The chemical problem at this site is that charged and greasy side chains sit close together: a binder has to meet arginines, a lysine and several carboxylates while also covering tryptophans and aliphatic patches. The target is an anti-sigma factor from an unclassified Streptomyces, possibly just one domain of it, and the binder is a nanobody, numbered sequentially along its chain. All structures and binding outcomes here come from computation, and none has been measured.

Target: MDVLGGLTAAPPKTVIHVEDVEPHEVAPGILRRKLPVTAYARGWLIGFAAGTEWPETDEHPTEERYFVISGEVIDGGERHGPESHVVFAPGSEHRPRTETGARMPGISMLSA

Starting nanobody: EVQLVESGGGLVQAGGSLRLSCAASGFTSDILITTWYRQAPGKEREWVAAILDNGATFYADSVKGRFTISRDNSKNTVYLQMNSLKPEDTAVYYCNVVSDGRFSSVNIYWGQGTQVTVSS

A model of the two together, with the target as the first chain:
């Protein structure tokens, strides 16, 4: 999405420390922190407990990206360890799991 | 079931005003952004204005100073006040809502559109 026009309500910079953000359990073993939202994207941090799988297939109506900062994510039959940057195009889907647990910050675009 | 209903379109002379409404119902997760788009015949759909859940507003340069987006949380409705309308504003206007998905994804909803016609 290309947001043009006035920026009177948008600050030039927003900083949060993730430890100040309360995690919420969105499924057994999956904790999500909601990070700042802009007109373009929303941020998140997933804490993915060891031995956990998404309970269902998750569809991506927009581009989604995540970075693995610790642990390993098994996604589409491939293992993504630390420093992996994973990009999903609009219309993709996945059902990730982990044996080790994982900590994965990411962003989801607000338009296709 | 989630529903978005646009209303308030119509025929108006140049220089006139219209107020569009986007009424949202059936949402069980947080709405992140509501955006008005428009599409004129033979043209690509274009972004017009947006309002974030925190109230921040954004406008395309072509409408800045003429259009105002606002929200009434008690009615779960977003408005687009369109003043000083020009023939170039003629289009079908669409309401777009993006809400939280269950995990990391989002859900995207579109209204059916409402026609705005500005005659010279």

Mutated positions always belong to the nanobody. Each mutant is compared with the baseline, the best design so far.

The first mutant combines I to M at position 33 (CDR1) with D to G at position 100 (CDR3). I33 rests against target A39 and L110, and D100 forms salt bridges with target R32, K34 and R42. As modeled, the pair appears to impair binding. M33 keeps the same neighbors, but G100 only grazes target R42, so leaving that basic cluster without its carboxylate is the likely cost.

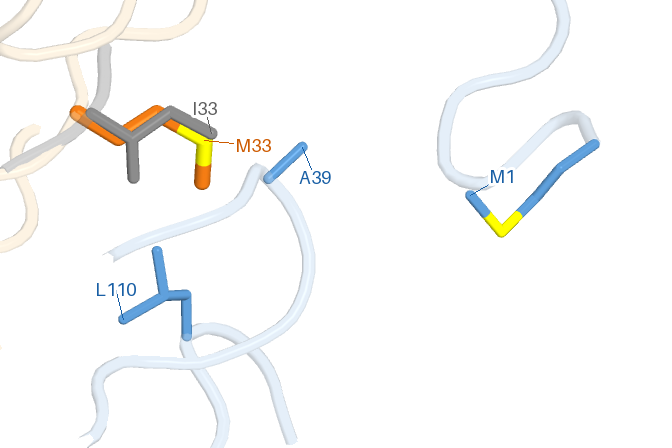
I to M at position 33 beside target A39 and L110, with the old side chain gray, the new one orange and target residues blue. Each close-up shows one of several predicted models, with close polar atoms joined by dashes; some don't hold up in repeat predictions, and the text doesn't count them.

Next come D to S at position 30 (CDR1), which pairs with target K34, and I to R at position 108 (CDR3), which lies against target P61 and T62. These probably leave the binder holding the target far less tightly. No reliable complex emerges, so I can only guess that losing a salt bridge, or putting charge on a nonpolar contact, is responsible.

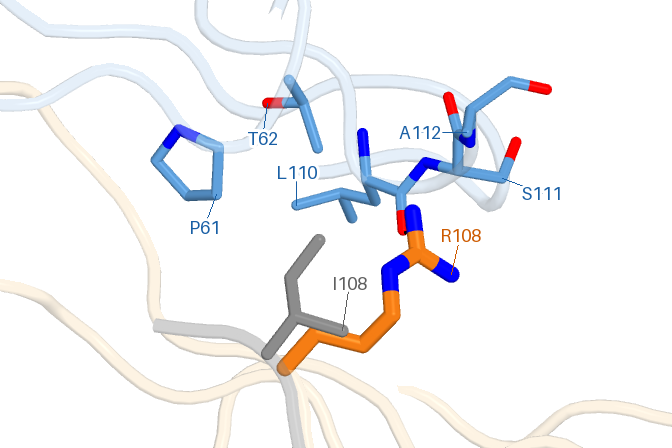
I to R at position 108, near target P61, T62 and L110.

Now take Y to F at position 59 (CDR2) and R to G at position 102 (CDR3). Y59 makes a backbone hydrogen bond with target G6, while R102 reaches target E56 and the backbone of V26. The prediction: binding holds about steady. Those interactions fade, and the binder's F103 shifts toward target I46, F48 and P96. Either they are dispensable or the shift compensates.

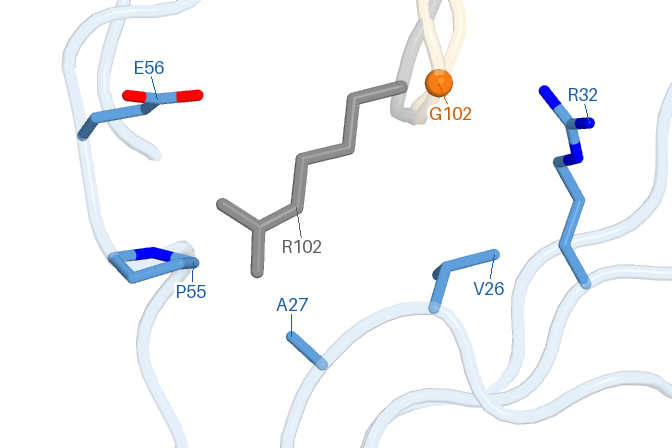
R to G at position 102, near target V26, R32 and E56.

Another mutant changes CDR3 twice, V to W at position 98 and F to L at position 103. V98 touches target L110, and F103 covers target V26, W54, P55, E56 and D58. Compared with the baseline, it shows a large predicted loss of affinity. The model finds no convincing placement. Crowding by tryptophan is plausible, but the mutations cannot be separated.

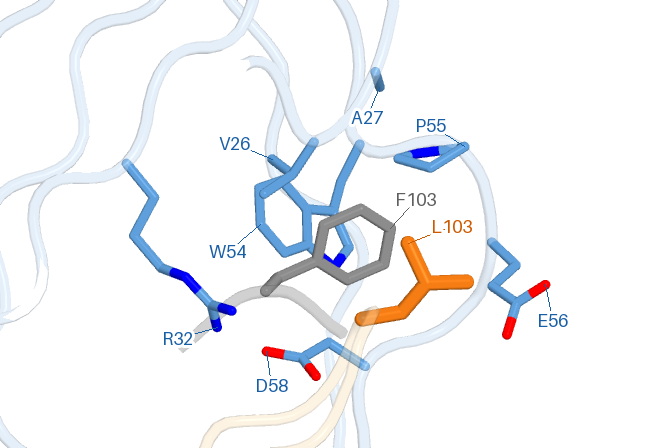
F to L at position 103, near target V26, W54 and P55.

Consider L to M at position 32 (CDR1), against target R42, together with Y to L at position 59, the backbone partner of target G6. With these introduced, computed affinity stays about level. M32 still meets R42, and L59 merely brushes target L4. Again, tyrosine looks unnecessary at 59.

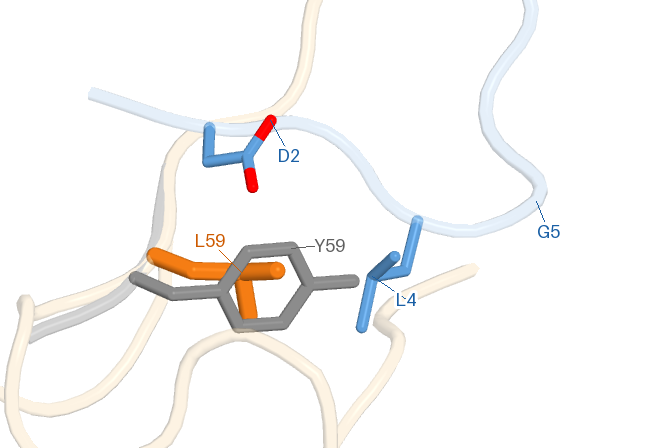
Y to L at position 59, near target D2, L4 and G5.

Then there is D to E at position 30, opposite target K34, with S to T at position 104 (CDR3). S104 sits against target W44 and hydrogen-bonds to E64 and, through its backbone, to R42 and S108. The modeled pair appears to enhance binding and becomes the baseline. E30 keeps the salt bridge, while T104 keeps the hydrogen bonds and also reaches target I46. Threonine's methyl may add burial without sacrificing the hydroxyl, though E30 could contribute too.

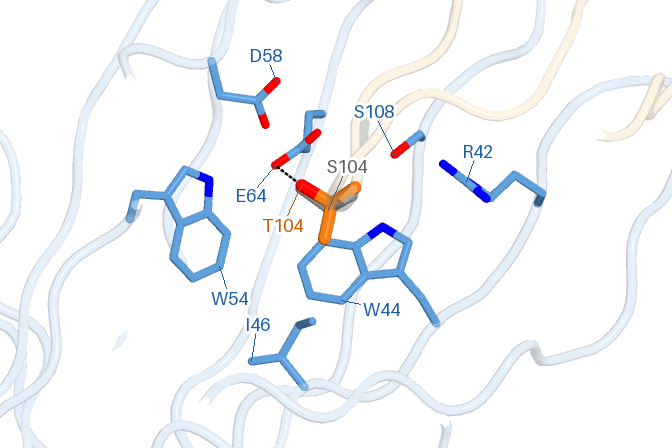
S to T at position 104, among target W44, I46 and E64.

The following mutant has I to Y at position 33, against target A39 and L110, and T to W at position 57 (CDR2), which only skims target T8 and A9. It probably binds much less tightly. Yet Y33 adds a hydrogen bond to the target's A39 backbone, and W57 lies along target L7, T8 and A9. The contacts do not explain the drop.

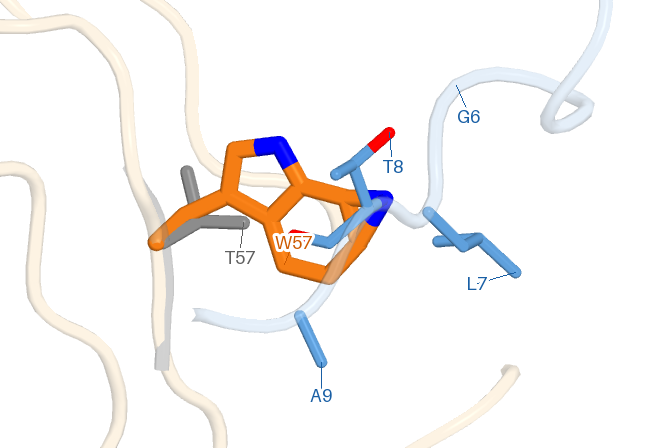
T to W at position 57, beside target L7, T8 and A9.

Back in CDR3, take G to A at position 101 and F to H at position 103. G101 lightly touches target R32 and R42, and F103 spans target W54, P55, E56 and D58. The computed result: binding deteriorates. A101 changes little. H103 hydrogen-bonds to target D58, while the binder's S105 loses its own bond there, suggesting competition for that carboxylate.

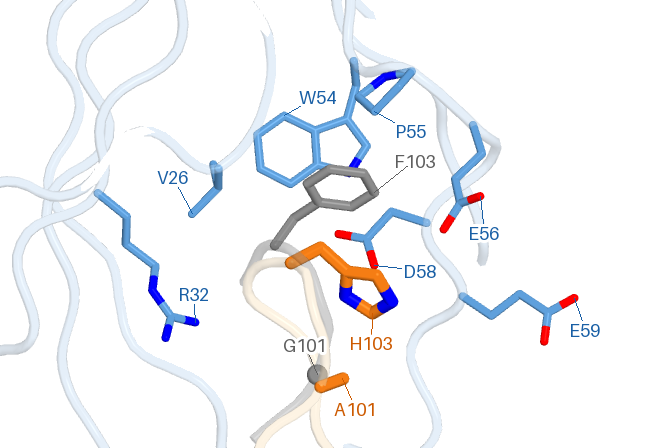
F to H at position 103 and G to A at position 101, near target R32, W54 and D58.

Next are R to L at position 102, which pairs with target E56, and V to N at position 106 (CDR3), which leans on target R42. Relative to the baseline, expected affinity drops sharply. L102 still touches E56, and N106 hydrogen-bonds to target R42, T62 and the M109 backbone. Since an earlier mutant tolerates losing R102, I suspect N106, whose new bonds may not repay stripping water from its amide.

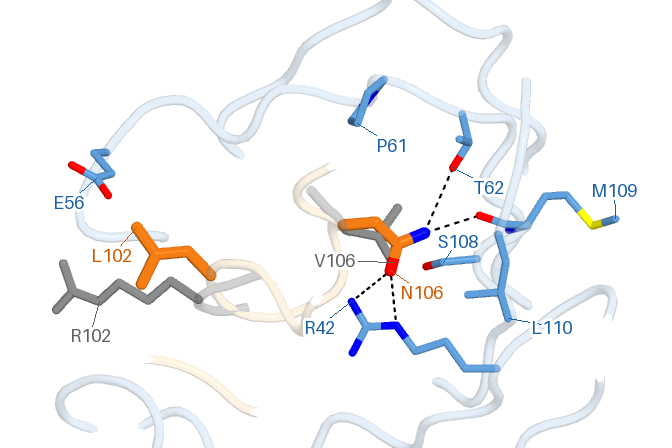
V to N at position 106 and R to L at position 102, near target R42, E56, T62 and M109.

Now pair L to E at position 32, in light contact with target V37, R42 and L110, with T to V at position 104, whose hydroxyl bonds to target E64. With both introduced, predicted affinity falls steeply. E32 forms salt bridges with target K34 and R42, but the binder's D100 loses K34, and V104 cannot bond to E64. The added charge may simply compete with existing pairings.

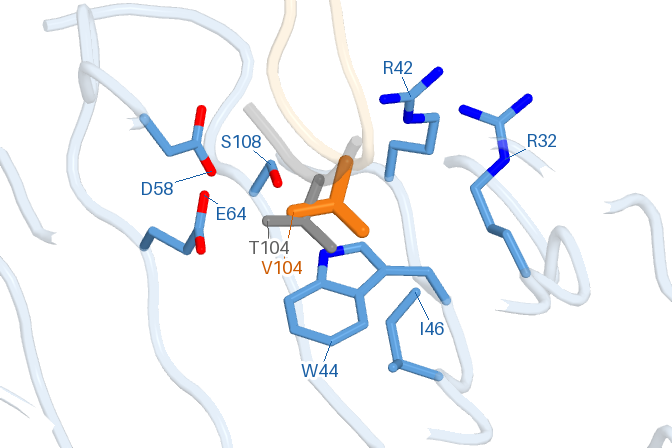
T to V at position 104, among target W44, I46 and E64.

T to V at position 104 also comes with S to V at position 105 (CDR3). The original residues hydrogen-bond to target E64 and to target D58 and E59, respectively. This combination appears in the model to weaken binding. Both valines keep their backbone bonds to target R42, but the hydroxyl bonds vanish, probably leaving the target's carboxylates poorly satisfied.

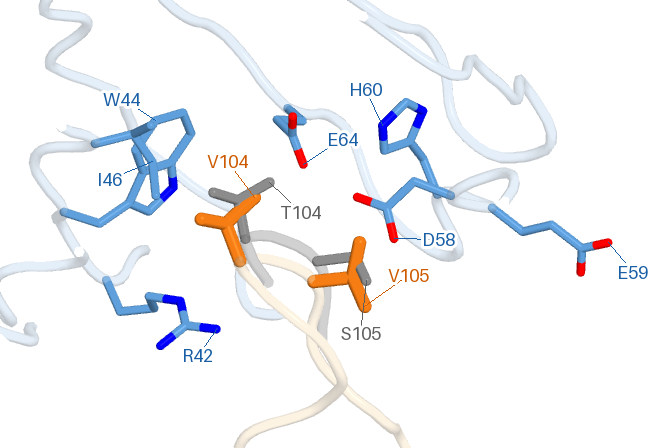
T to V at position 104 and S to V at position 105, near target R42, D58 and E64.

At the same hydrogen-bonding pair, facing target R42, D58 and E64, take T to S at position 104 and S to W at position 105. This probably leaves the binder attached far less tightly. The pose moves, W105 settles against target R32, W44 and I46, and both positions lose their usual hydrogen bonds. Serine at 104 works in the starting model, so tryptophan's bulk is the likelier cause.

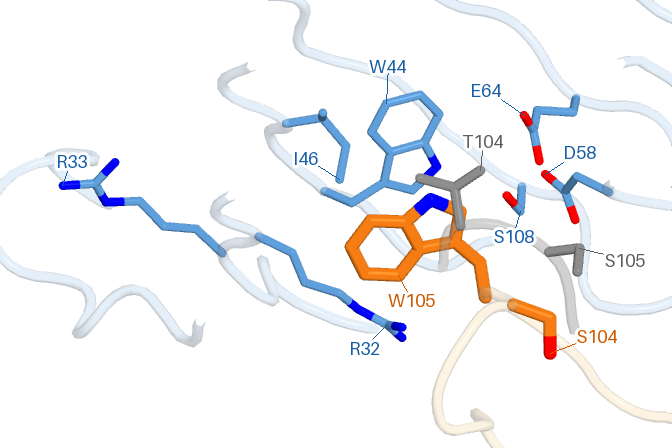
S to W at position 105 and T to S at position 104, near target R32, W44 and I46.

Another mutant joins L to F at position 52 (CDR2), against target V37 and T38, with S to K at position 105, the partner of target D58. The prediction: binding deteriorates badly. K105 makes a salt bridge with D58 and F52 reaches target L4, but the binder shifts and its I33 leaves target A39 and L110. Either larger side chain could be prying it out of place.

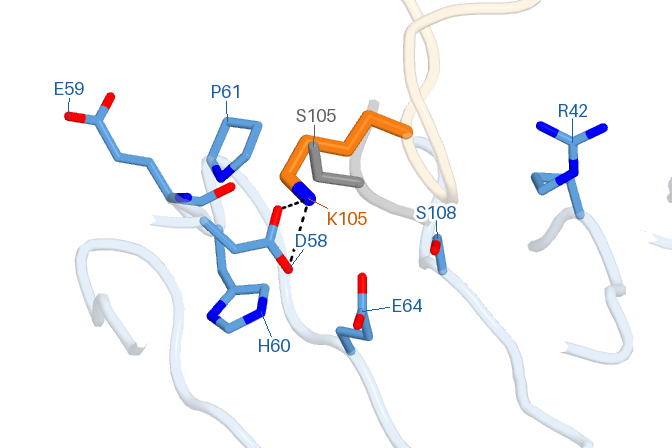
S to K at position 105, near target D58, E59 and P61.

Then come T to Y at position 57, which skims target T8 and A9, and F to V at position 103, which spans target W54 through D58. Compared with the baseline, this mutant shows a predicted gain in affinity and replaces it. Y57 lies along target L7, T8 and A9, hydrogen-bonding to the backbone of the latter two. V103 touches target V26, W54 and P55, away from the acidic residues. Either could help, and the earlier W57 mutant warns against crediting aromatic contact alone.

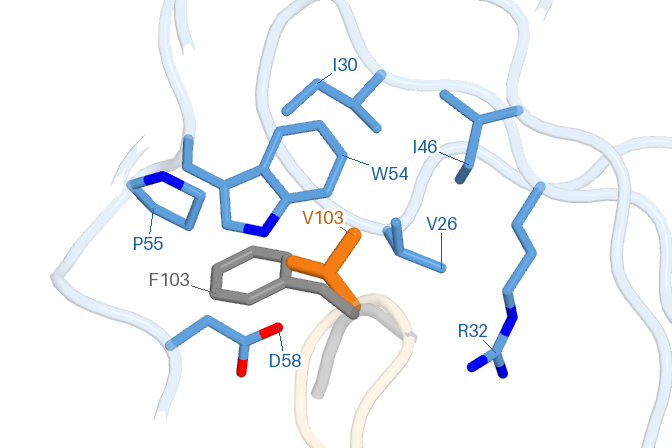
F to V at position 103, near target V26, W54 and P55.

In CDR2, take I to P at position 51, against target L7, and L to I at position 52, against target V37 and T38. With these introduced, modeled affinity falls. P51 has no lasting contact, I52 only grazes target A39, and the binder's Y57 loses its packing against target T8. Proline or the altered branching may distort this loop.

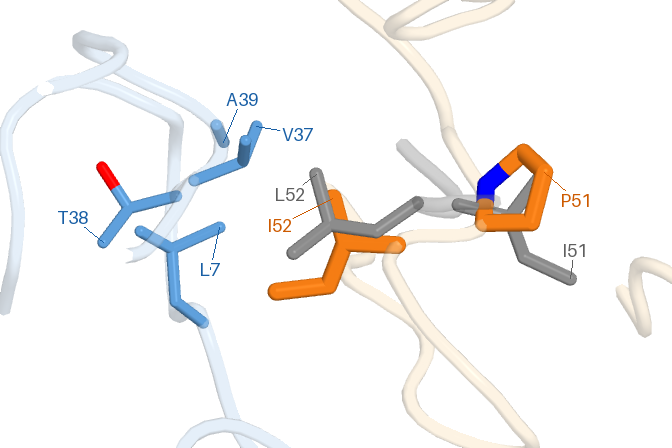
L to I at position 52 and I to P at position 51, near target L7, V37 and T38.

Next is V to F at position 103, on target V26, W54 and P55, with I to F at position 108, on target P61. The modeled pair appears to impair binding severely. F103 regains its former contacts, while F108 moves to target T62, L110 and S111, and the binder's V98 loses L110. Earlier baselines accommodate F103, so I suspect crowding by F108.

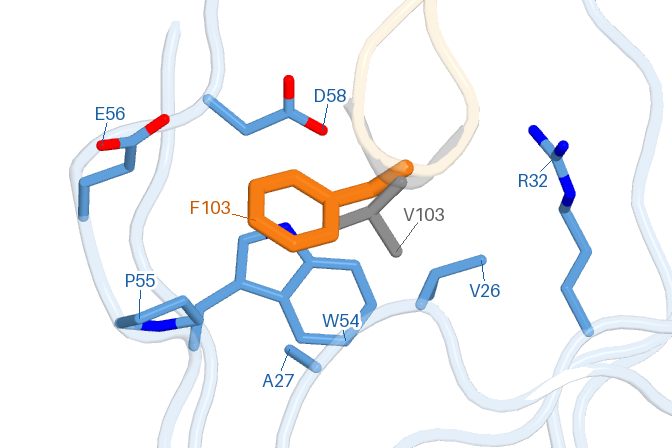
V to F at position 103, near target W54, E56 and D58.

Take I to L at position 51, against target L7, with F to Q at position 58 (CDR2), against target A10 and A39. These probably leave the binder holding the target more tightly, and they are carried forward. L51 keeps L7, Q58 hydrogen-bonds to target Y40, and the binder's Y57 gains a backbone bond with target A10. Removing the ring may let the two backbones pair more fully, though neither mutation is tested alone.

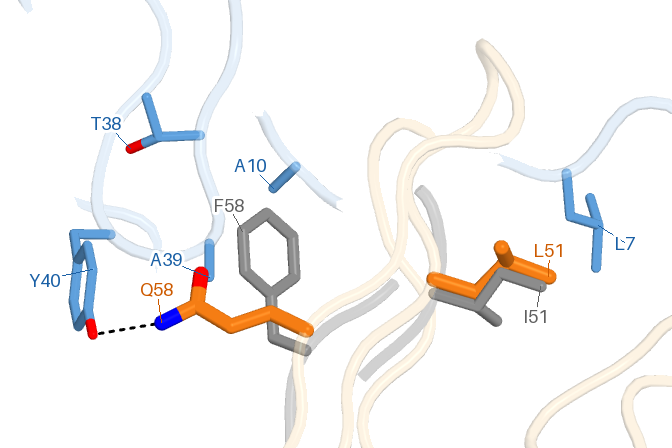
F to Q at position 58 and I to L at position 51, near target L7, A10 and Y40.

That mutant is the best overall, with a confidently modeled interface and far better predicted binding than the start. It carries E30, L51, Y57, Q58, V103 and T104.

Final nanobody: EVQLVESGGGLVQAGGSLRLSCAASGFTSEILITTWYRQAPGKEREWVAALLDNGAYQYADSVKGRFTISRDNSKNTVYLQMNSLKPEDTAVYYCNVVSDGRVTSVNIYWGQGTQVTVSS

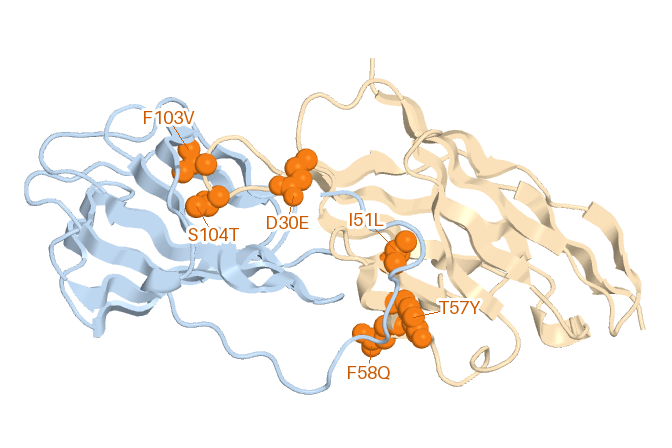
The final complex, with the target pale blue, the binder pale orange and side chains that differ from the start as orange spheres.

So what does this target want? The predictions favor a CDR3 with an acid at 100 facing target R32 and R42, and small hydroxyl residues at 104 and 105 serving target E64 and D58. They favor another acid at 30 for target K34, and aliphatic side chains at 33, 98, 103 and 108 for the patches around target A39, L110, W54 and P61. In CDR2, they favor leucines at 51 and 52, tyrosine at 57 along target L7 to A10, and glutamine at 58 toward target Y40. Positions 59 and 102 look more forgiving.

They disfavor removing the hydroxyls at 104 and 105, adding bulk at 33, 98, 105 or 108, and putting an acid at 32, asparagine at 106 or proline at 51. Because the mutations come in pairs, these single-position preferences are inferences. Avoid chasing extra contacts for their own sake, since several mutants gain hydrogen bonds or salt bridges and are still predicted to bind much worse.